Client: My target is ribonuclease H from Planctomycetes bacterium MalM25: MPRYHAYAHGLSAHPDGLGSYAAIAVTPTSRRVIQHAYRHTTADRMAIRAATSALRSCPAGSSVRLYLDRRRVYDAIASGNLERWRLDSWKARVGGKPIKHADLWRDLDNAAADRDVVVALANRDDDNFSECVRLARGAAQSPLKLTDRGYRPTPTRSSRPSQRPTNRPTSRPLQAGDPCPKCQVSVTRREVTGQTRKPGQRYCWAWLLRCPNCGARYQTKQGRRRIESNPPSPASA

My starting binder is a nanobody: QVQLQESGGGLVQPGGSLRLSCAASGTLSSLFYMGWYRQAPGKERELVASIFDDGWSDYAESVEGRFTISRDNVKNTLYLQMNSLKPEDTAMYYCRDFFYQSWGQGTQVTVSS

Computed backbone of the complex, before any changes:
Amino acid sequence: MPRYHAYAHGLSAHPDGLGSYAAIAVTPTSRRVIQHAYRHTTADRMAIRAATSALRSCPAGSSVRLYLDRRRVYDAIASGNLERWRLDSWKARVGGKPIKHADLWRDLDNAAADRDVVVALANRDDDNFSECVRLARGAAQSPLKLTDRGYRPTPTRSSRPSQRPTNRPTSRPLQAGDPCPKCQVSVTRREVTGQTRKPGQRYCWAWLLRCPNCGARYQTKQGRRRIESNPPSPASA
Amino acid sequence: QVQLQESGGGLVQPGGSLRLSCAASGTLSSLFYMGWYRQAPGKERELVASIFDDGWSDYAESVEGRFTISRDNVKNTLYLQMNSLKPEDTAMYYCRDFFYQSWGQGTQVTVSS
């Protein structure tokens, strides 16, 4: 069987609203293209659907190199998050509520399990990835939209308890493995690379905590590194 | 080369049901991504529902909850179960294989009292 190169891109026009995705799967002798738009969805949901559709455009049992630009989807595959969430029955370890986007993560896990997948971050200069982005944007202009069945709009302010920020003292800072304050999925350590230094800066971030589901980032003092006289400047995460 | 033949259309009253079938034939061993489109007079052909060979599917907003796409991979047959039919569902319905870009000749569905 030939190796497939698959490309995925999803977007949304606003936090909640019109979204779209495209997927391209190629071999030297074939090119498979999917693009769809959804009236009510999110960028995260479109990125997960894009990856799933890209994998499903490749035959079961195939070898697939999957290129995408959504770190959260990359980490779900490359960092073993899908396996951890599956073992937890797609629920938060604390509180037992479904993780955000559990429906789509389950679909992605199913598609990936039937294939030999290697995920890579897309190169924006790649012709196939650039076309994937263009197709996703073009799909949003179609007057006809599909339904994102698992989409639940964020409750309005009037239907939610007040979320006034409370600066309650805690005895322990957030750590890797702790539930994300927003979505309950365990946060993980993420290396910070390529960060730009400001004049006179005495500390940089070596790592931060990131929710692999919602993408929220949390800086802690444990993740800081003192800048030496000639410190490196890793790429930003 | 893939040939697609639709069947199961007809005249039905509002609220009624129909089941469309699409038989695929040709030199292909399997089909990966198929769908149903419809075209009402004077309108563009629109996607109604799509399905991968493993059953993962999507629906147009206008038919969600009323239509069900399914397939039989052994018989290479695609189905569309249409319930709670409305006059707005009146159209010529076409089967498509997305990756070979093949179309059937269509089957007419007419919803009228």

How does it sit on the target?

Consultant: All structures and outcomes here are computed predictions, with no binding measurements behind them. Numbering runs sequentially along each chain, without an antibody scheme.

The binder's F32 and Y33 in CDR1, F52 in CDR2 and F99 in CDR3 cover a patch around the target's R32, I34 and S57. In CDR2, W56 lies against a target helix, while D54 and D58 form salt bridges with target R56 and R49, respectively. Framework residues reach the target loops carrying R39 and L146.

Client: What happens to affinity when Y100T is introduced into the binder?

Consultant: Predicted affinity rises. Neither tyrosine nor the smaller threonine at this CDR3 position makes a lasting contact with the target, so the contacts don't explain the gain. This mutant becomes the working design.

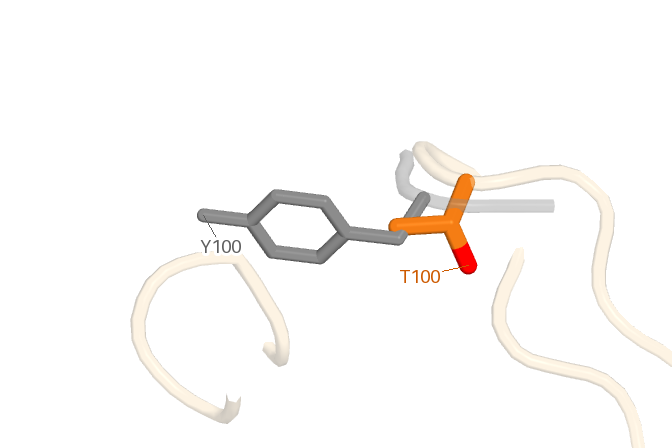
Y100T, with no target residue near enough to draw; close-ups show the old side chain in gray, the new one in orange and target residues in blue. Throughout, dashed lines are the polar contacts of just the one model drawn; a bond that most other predictions lack is treated as absent in the text.

Client: What does S30D+W56S+D58E do to binding?

Consultant: It weakens binding in the prediction. The binder shifts, and its D30 in CDR1 gains a salt bridge to target R32. However, S56 keeps only target R56 from tryptophan's contacts with T52, S53, R56 and D107. Binder E58 leaves target Y38 and R49 and ends up near the like charge of D107. Any of these changes may contribute, and the working design stays.

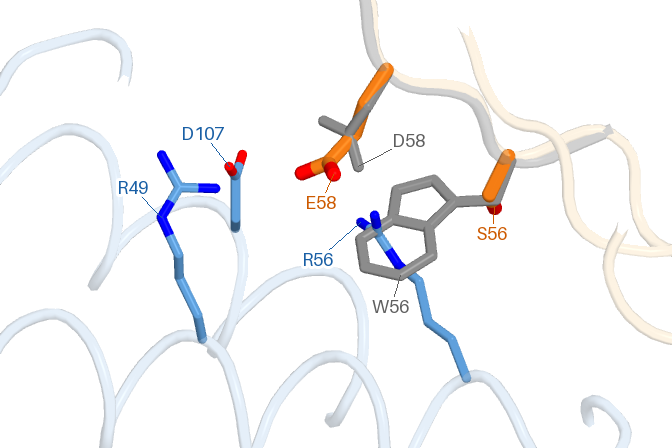
W56S and D58E near target R49, R56 and D107, with the old binder laid onto the new pose.

Client: Does F52N+D58Q+F99H weaken or strengthen binding?

Consultant: It is predicted to weaken it greatly, and no reliable binding arrangement emerges. Both phenylalanines that cover target I34 become polar, and position 58 loses the charge that pairs with target R49. I can't divide the blame among three simultaneous replacements.

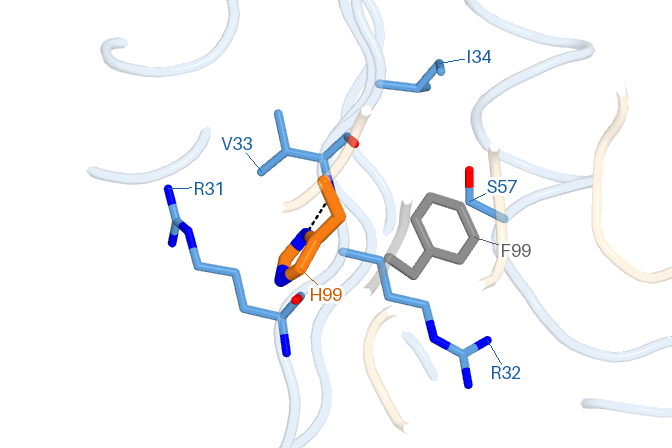
F99H beside target R32, I34 and S57.

Client: Does D54E+W56Q+F98S reduce the binder's affinity?

Consultant: Yes, modelled affinity drops sharply. Binder E54 keeps the salt bridge to target R56 and adds one to R115, but approaches the negative D114. Q56 retains only target R56 from tryptophan's broad footprint, and CDR3 position 98 merely grazes the target before and after. Binder D58 also loses its packing against target Y38 and L146. An extra salt bridge apparently cannot make up for the rest.

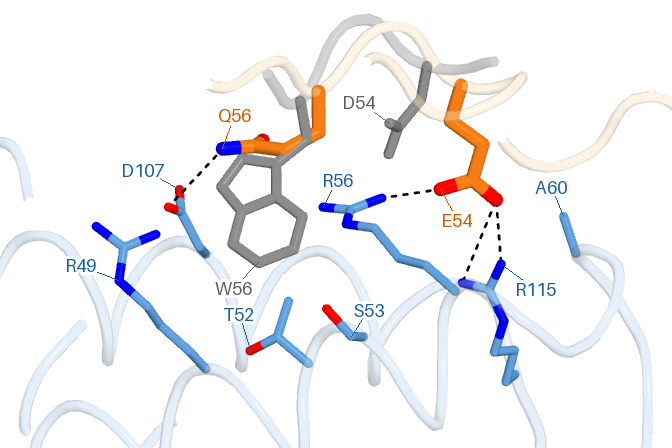
W56Q and D54E among target T52, S53, R56, D107 and R115.

Client: Would the binder bind better or worse after D58E alone?

Consultant: Worse, according to the prediction. Glutamate keeps aspartate's hydrogen bond to target Y38, packing against Y38 and L146, and salt bridge to R49. Nearby, though, binder W56 loses contact with target T52 and S53. The longer acid may be unsettling its neighbour in this setting.

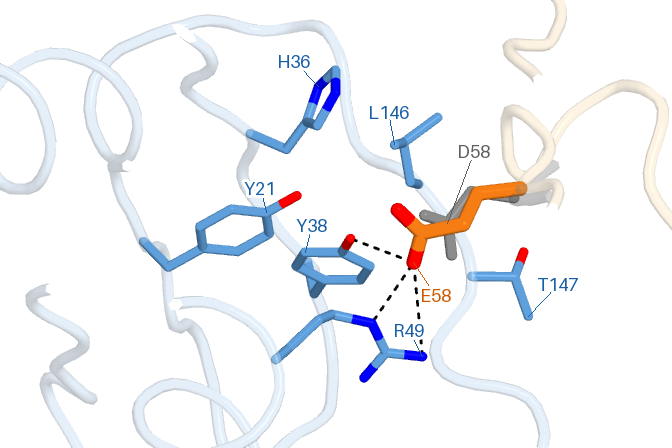
D58E with target Y38, R49 and L146.

Client: What happens to affinity with W56S alone?

Consultant: Computed affinity falls steeply, and the binder can no longer be placed with confidence. Tryptophan spreads over target T52, S53 and R56 and hydrogen-bonds to D107. Serine is far too small to cover that surface, which the present design seems to rely on. The working design still carries only Y100T.

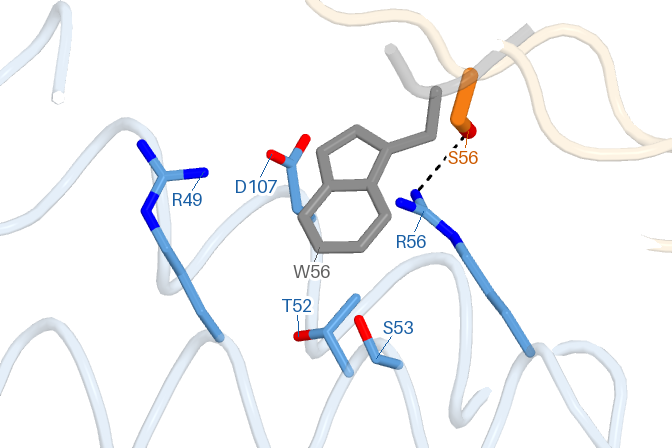
W56S with target T52, S53, R56 and D107.

Client: What does F32L+W56S+D58E do to binding?

Consultant: It strengthens predicted binding. Binder L32 stays against target P59 but gives up phenylalanine's contact with R32. S56 hydrogen-bonds to target R56, and E58 holds on to target Y38, L146 and R49.

Two of these replacements hurt individually, so their effects depend on their company. Perhaps smaller side chains at 32 and 56 let the loops settle in a way that suits glutamate, but no mutant isolates F32L. All three join the working design.

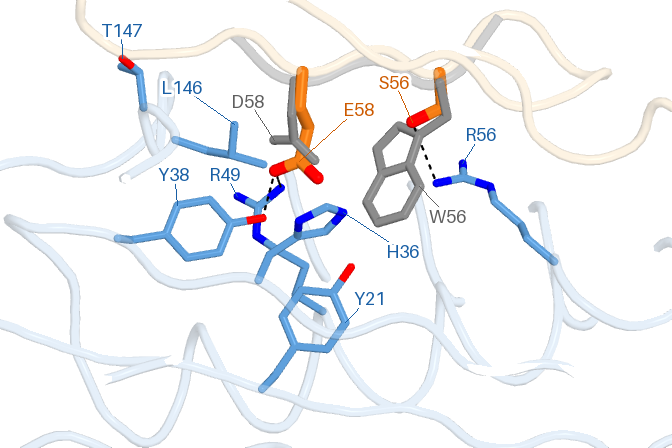
D58E and W56S with target Y38, R49, R56 and L146.

Client: Does F99W weaken or strengthen binding?

Consultant: It weakens it severely in the model, leaving no dependable placement. The binder's F99 fits against target R32, I34 and S57. Tryptophan is also aromatic, but its double ring may be too bulky for that space.

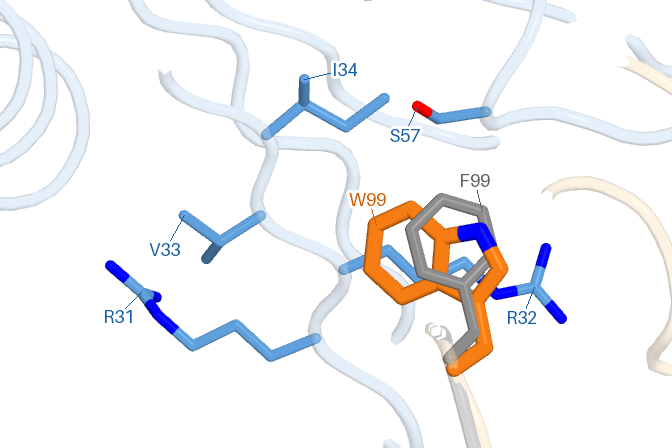
F99W laid onto the earlier design's pose, near target R32, I34 and S57.

Client: Does S30D reduce affinity for the target?

Consultant: No, predicted affinity increases. Serine at this CDR1 position has no stable partner, whereas aspartate forms a salt bridge with target R32. Binder L32 also gains contact with target S57, and framework L47 with target L144. Pairing an acid with that arginine plausibly drives the gain. The same replacement appears in an earlier losing triple, which shows how a combination can hide a useful change. S30D is carried forward.

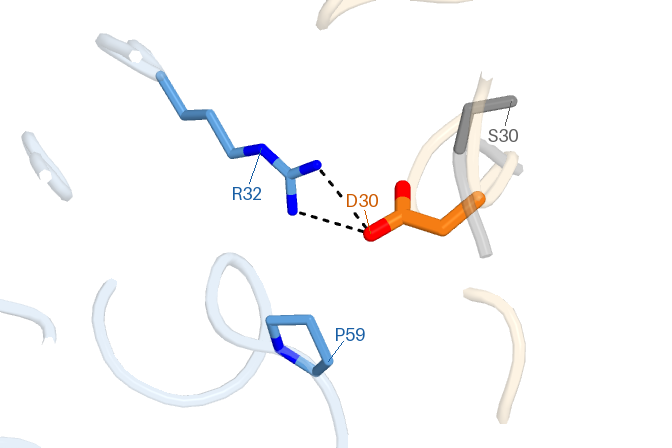
S30D with target R32 and P59.

Client: Would the binder bind better or worse after F99N?

Consultant: Much worse, by prediction, with no trustworthy model of the complex. Asparagine is small and polar, and probably cannot replace the ring's packing against target I34, R32 and S57. Together with F99W, this suggests that the site needs a hydrophobic group of a particular size.

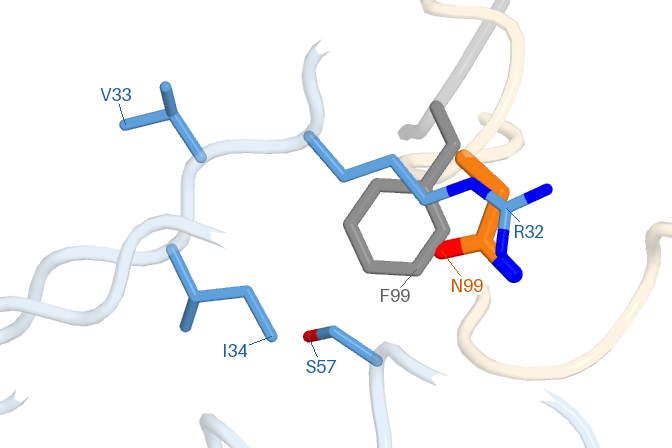
F99N with target R32, V33, I34 and S57.

Client: What happens to affinity when F52L is introduced?

Consultant: Expected affinity falls a long way, and the binder's position becomes uncertain. Its F52 rests on target I34, S53 and R56, spanning a strand and a helix. Leucine preserves the hydrophobic character, so the likely problem is losing the broad, flat ring.

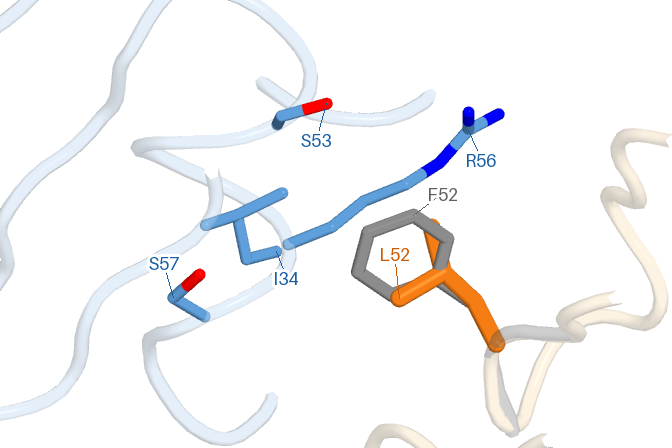
F52L laid onto the earlier design's pose, near target I34, S53 and R56.

Client: What does F52Y do to binding?

Consultant: It weakens modelled binding greatly. Tyrosine still lies against target I34 and R56, and its contact with S53 becomes a hydrogen bond. Those contacts don't explain so large a loss. One possibility is that fitting the hydroxyl in and stripping away its water costs more than the bond returns.

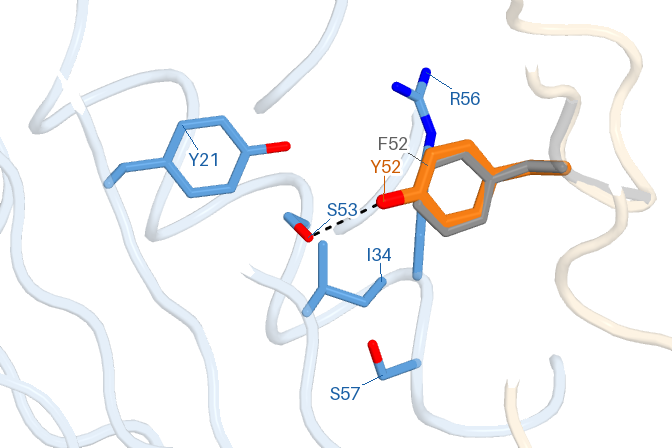
F52Y with target Y21, I34, S53 and R56.

Client: Does S56E+Y59A+F99L weaken or strengthen binding?

Consultant: It is expected to weaken it drastically, and no convincing complex results. In the working design, S56 hydrogen-bonds to target R56, while Y59 in CDR2 leans on target R149 and pairs backbone to backbone with T147. Alanine could keep a backbone bond but hardly that packing, and F99L removes the ring beside target I34. The loss fits the other results at 99, though all three replacements may contribute.

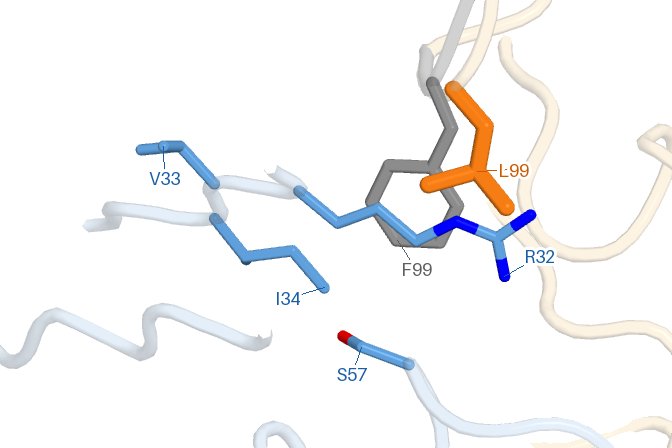
F99L laid onto the earlier design's pose, near target R32, I34 and S57.

Client: Does E58Q reduce the binder's affinity?

Consultant: No, predicted affinity is about steady. Glutamine stays against target L146 but loses the salt bridge to R49 and the contacts with Y38. Elsewhere, binder E64 gains packing against target R149, while L47 loses target L144. The charge at 58 therefore seems dispensable here, however persuasive its salt bridge looks. With no clear gain, the working design keeps E58.

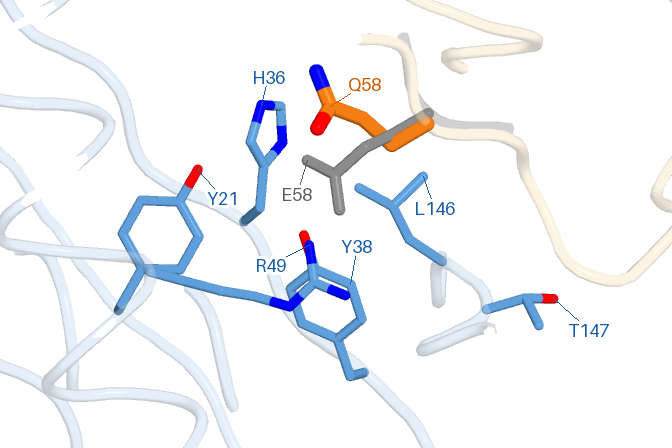
E58Q with target Y38, R49 and L146.

Client: Would the binder bind better or worse after L32G?

Consultant: Far worse, the prediction says. The binder's L32 nestles against target S57, C58 and P59, and glycine keeps none of those contacts. Removing the side chain probably leaves a gap and may also loosen CDR1.

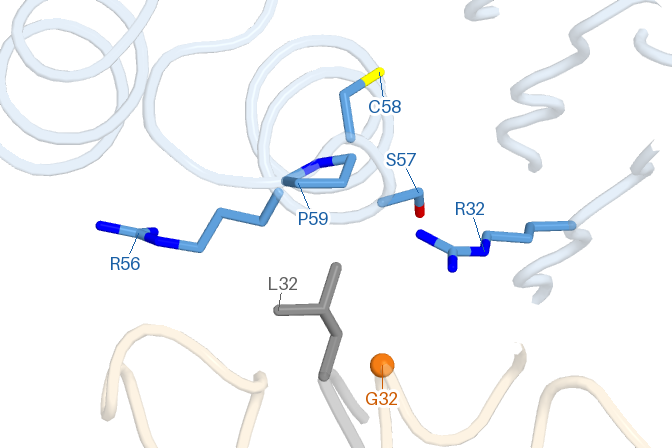
L32G with target S57, C58 and P59.

Client: What happens to affinity with F52W?

Consultant: Computed affinity holds roughly steady. Tryptophan keeps target I34, S53 and R56 and also reaches S57, while binder L32 loses touch with target C58. There seems to be room for a larger ring here, so size alone is unlikely to explain the tyrosine result. F52 stays.

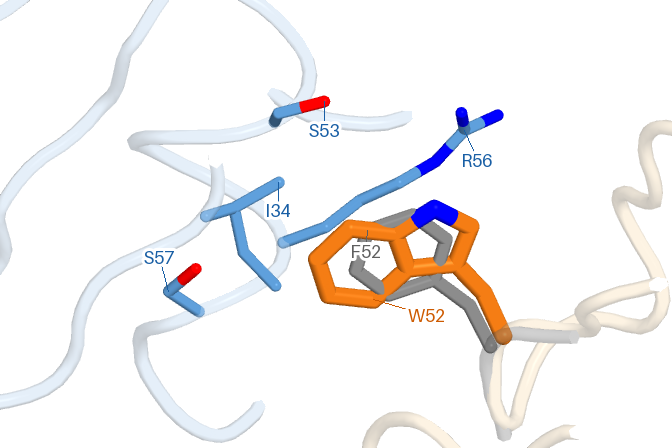
F52W with target I34, S53, R56 and S57.

Client: What does E58D do to binding?

Consultant: Nothing notable; predicted binding is about the same. Aspartate makes the same contacts as glutamate with target Y38, L146 and R49. The length of this acid matters in the earlier design with W56, but apparently very little in this one. The working design is unchanged.

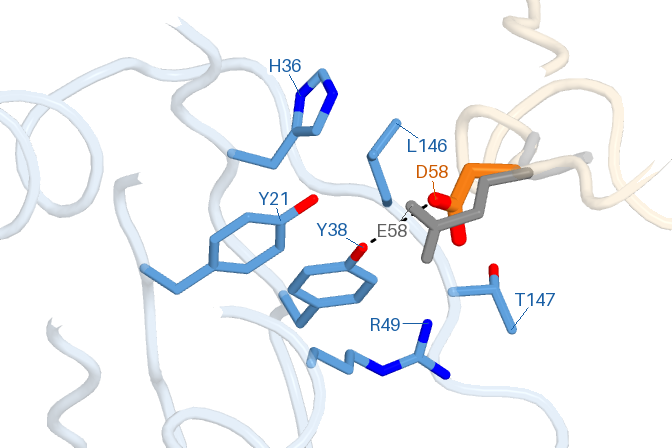
E58D with target Y38, R49 and L146.

Client: Which design comes out best overall?

Consultant: The one carrying S30D+F32L+W56S+D58E+Y100T. It is predicted to bind far better than the starting nanobody, and its interface is modelled with confidence. Its sequence is: QVQLQESGGGLVQPGGSLRLSCAASGTLSDLLYMGWYRQAPGKERELVASIFDDGSSEYAESVEGRFTISRDNVKNTLYLQMNSLKPEDTAMYYCRDFFTQSWGQGTQVTVSS

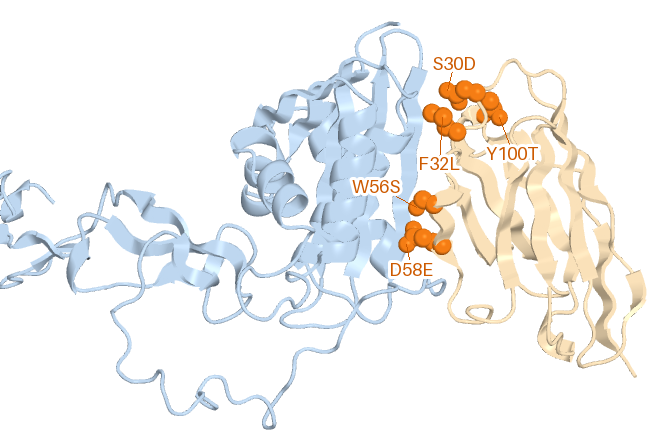
The whole final complex, with the target in pale blue, the binder in pale orange and the side chains that differ from the start as orange spheres.

Client: So what does this target want from a binder?

Consultant: The predictions favor a closely fitted hydrophobic centre over the target's I34 and the neighbouring helix. At binder position 99 that means phenylalanine, and at 52 phenylalanine or tryptophan. Position 32 seems to need a hydrophobic side chain against target P59, with leucine in the best design. Binder Y33 also covers target I34 and hydrogen-bonds to H36, though no mutant tests it.

Around that centre, they favor acids facing the target's arginines. Binder D30 opposite target R32 has the clearest support, and D54, E61 and E64 pair with target R56, R39 and R149, respectively. Binder Y59 and E61 add backbone hydrogen bonds to target T147 and K145. In the best design, position 58 accepts glutamate, aspartate or glutamine, and threonine is the favored choice over tyrosine at 100 without an evident contact to explain it.

They argue against tryptophan or asparagine at binder position 99, leucine or tyrosine at 52, and glycine at 32. They also disfavor W56S on its own: serine there comes out ahead only together with F32L and D58E, so those three replacements are best introduced as a set.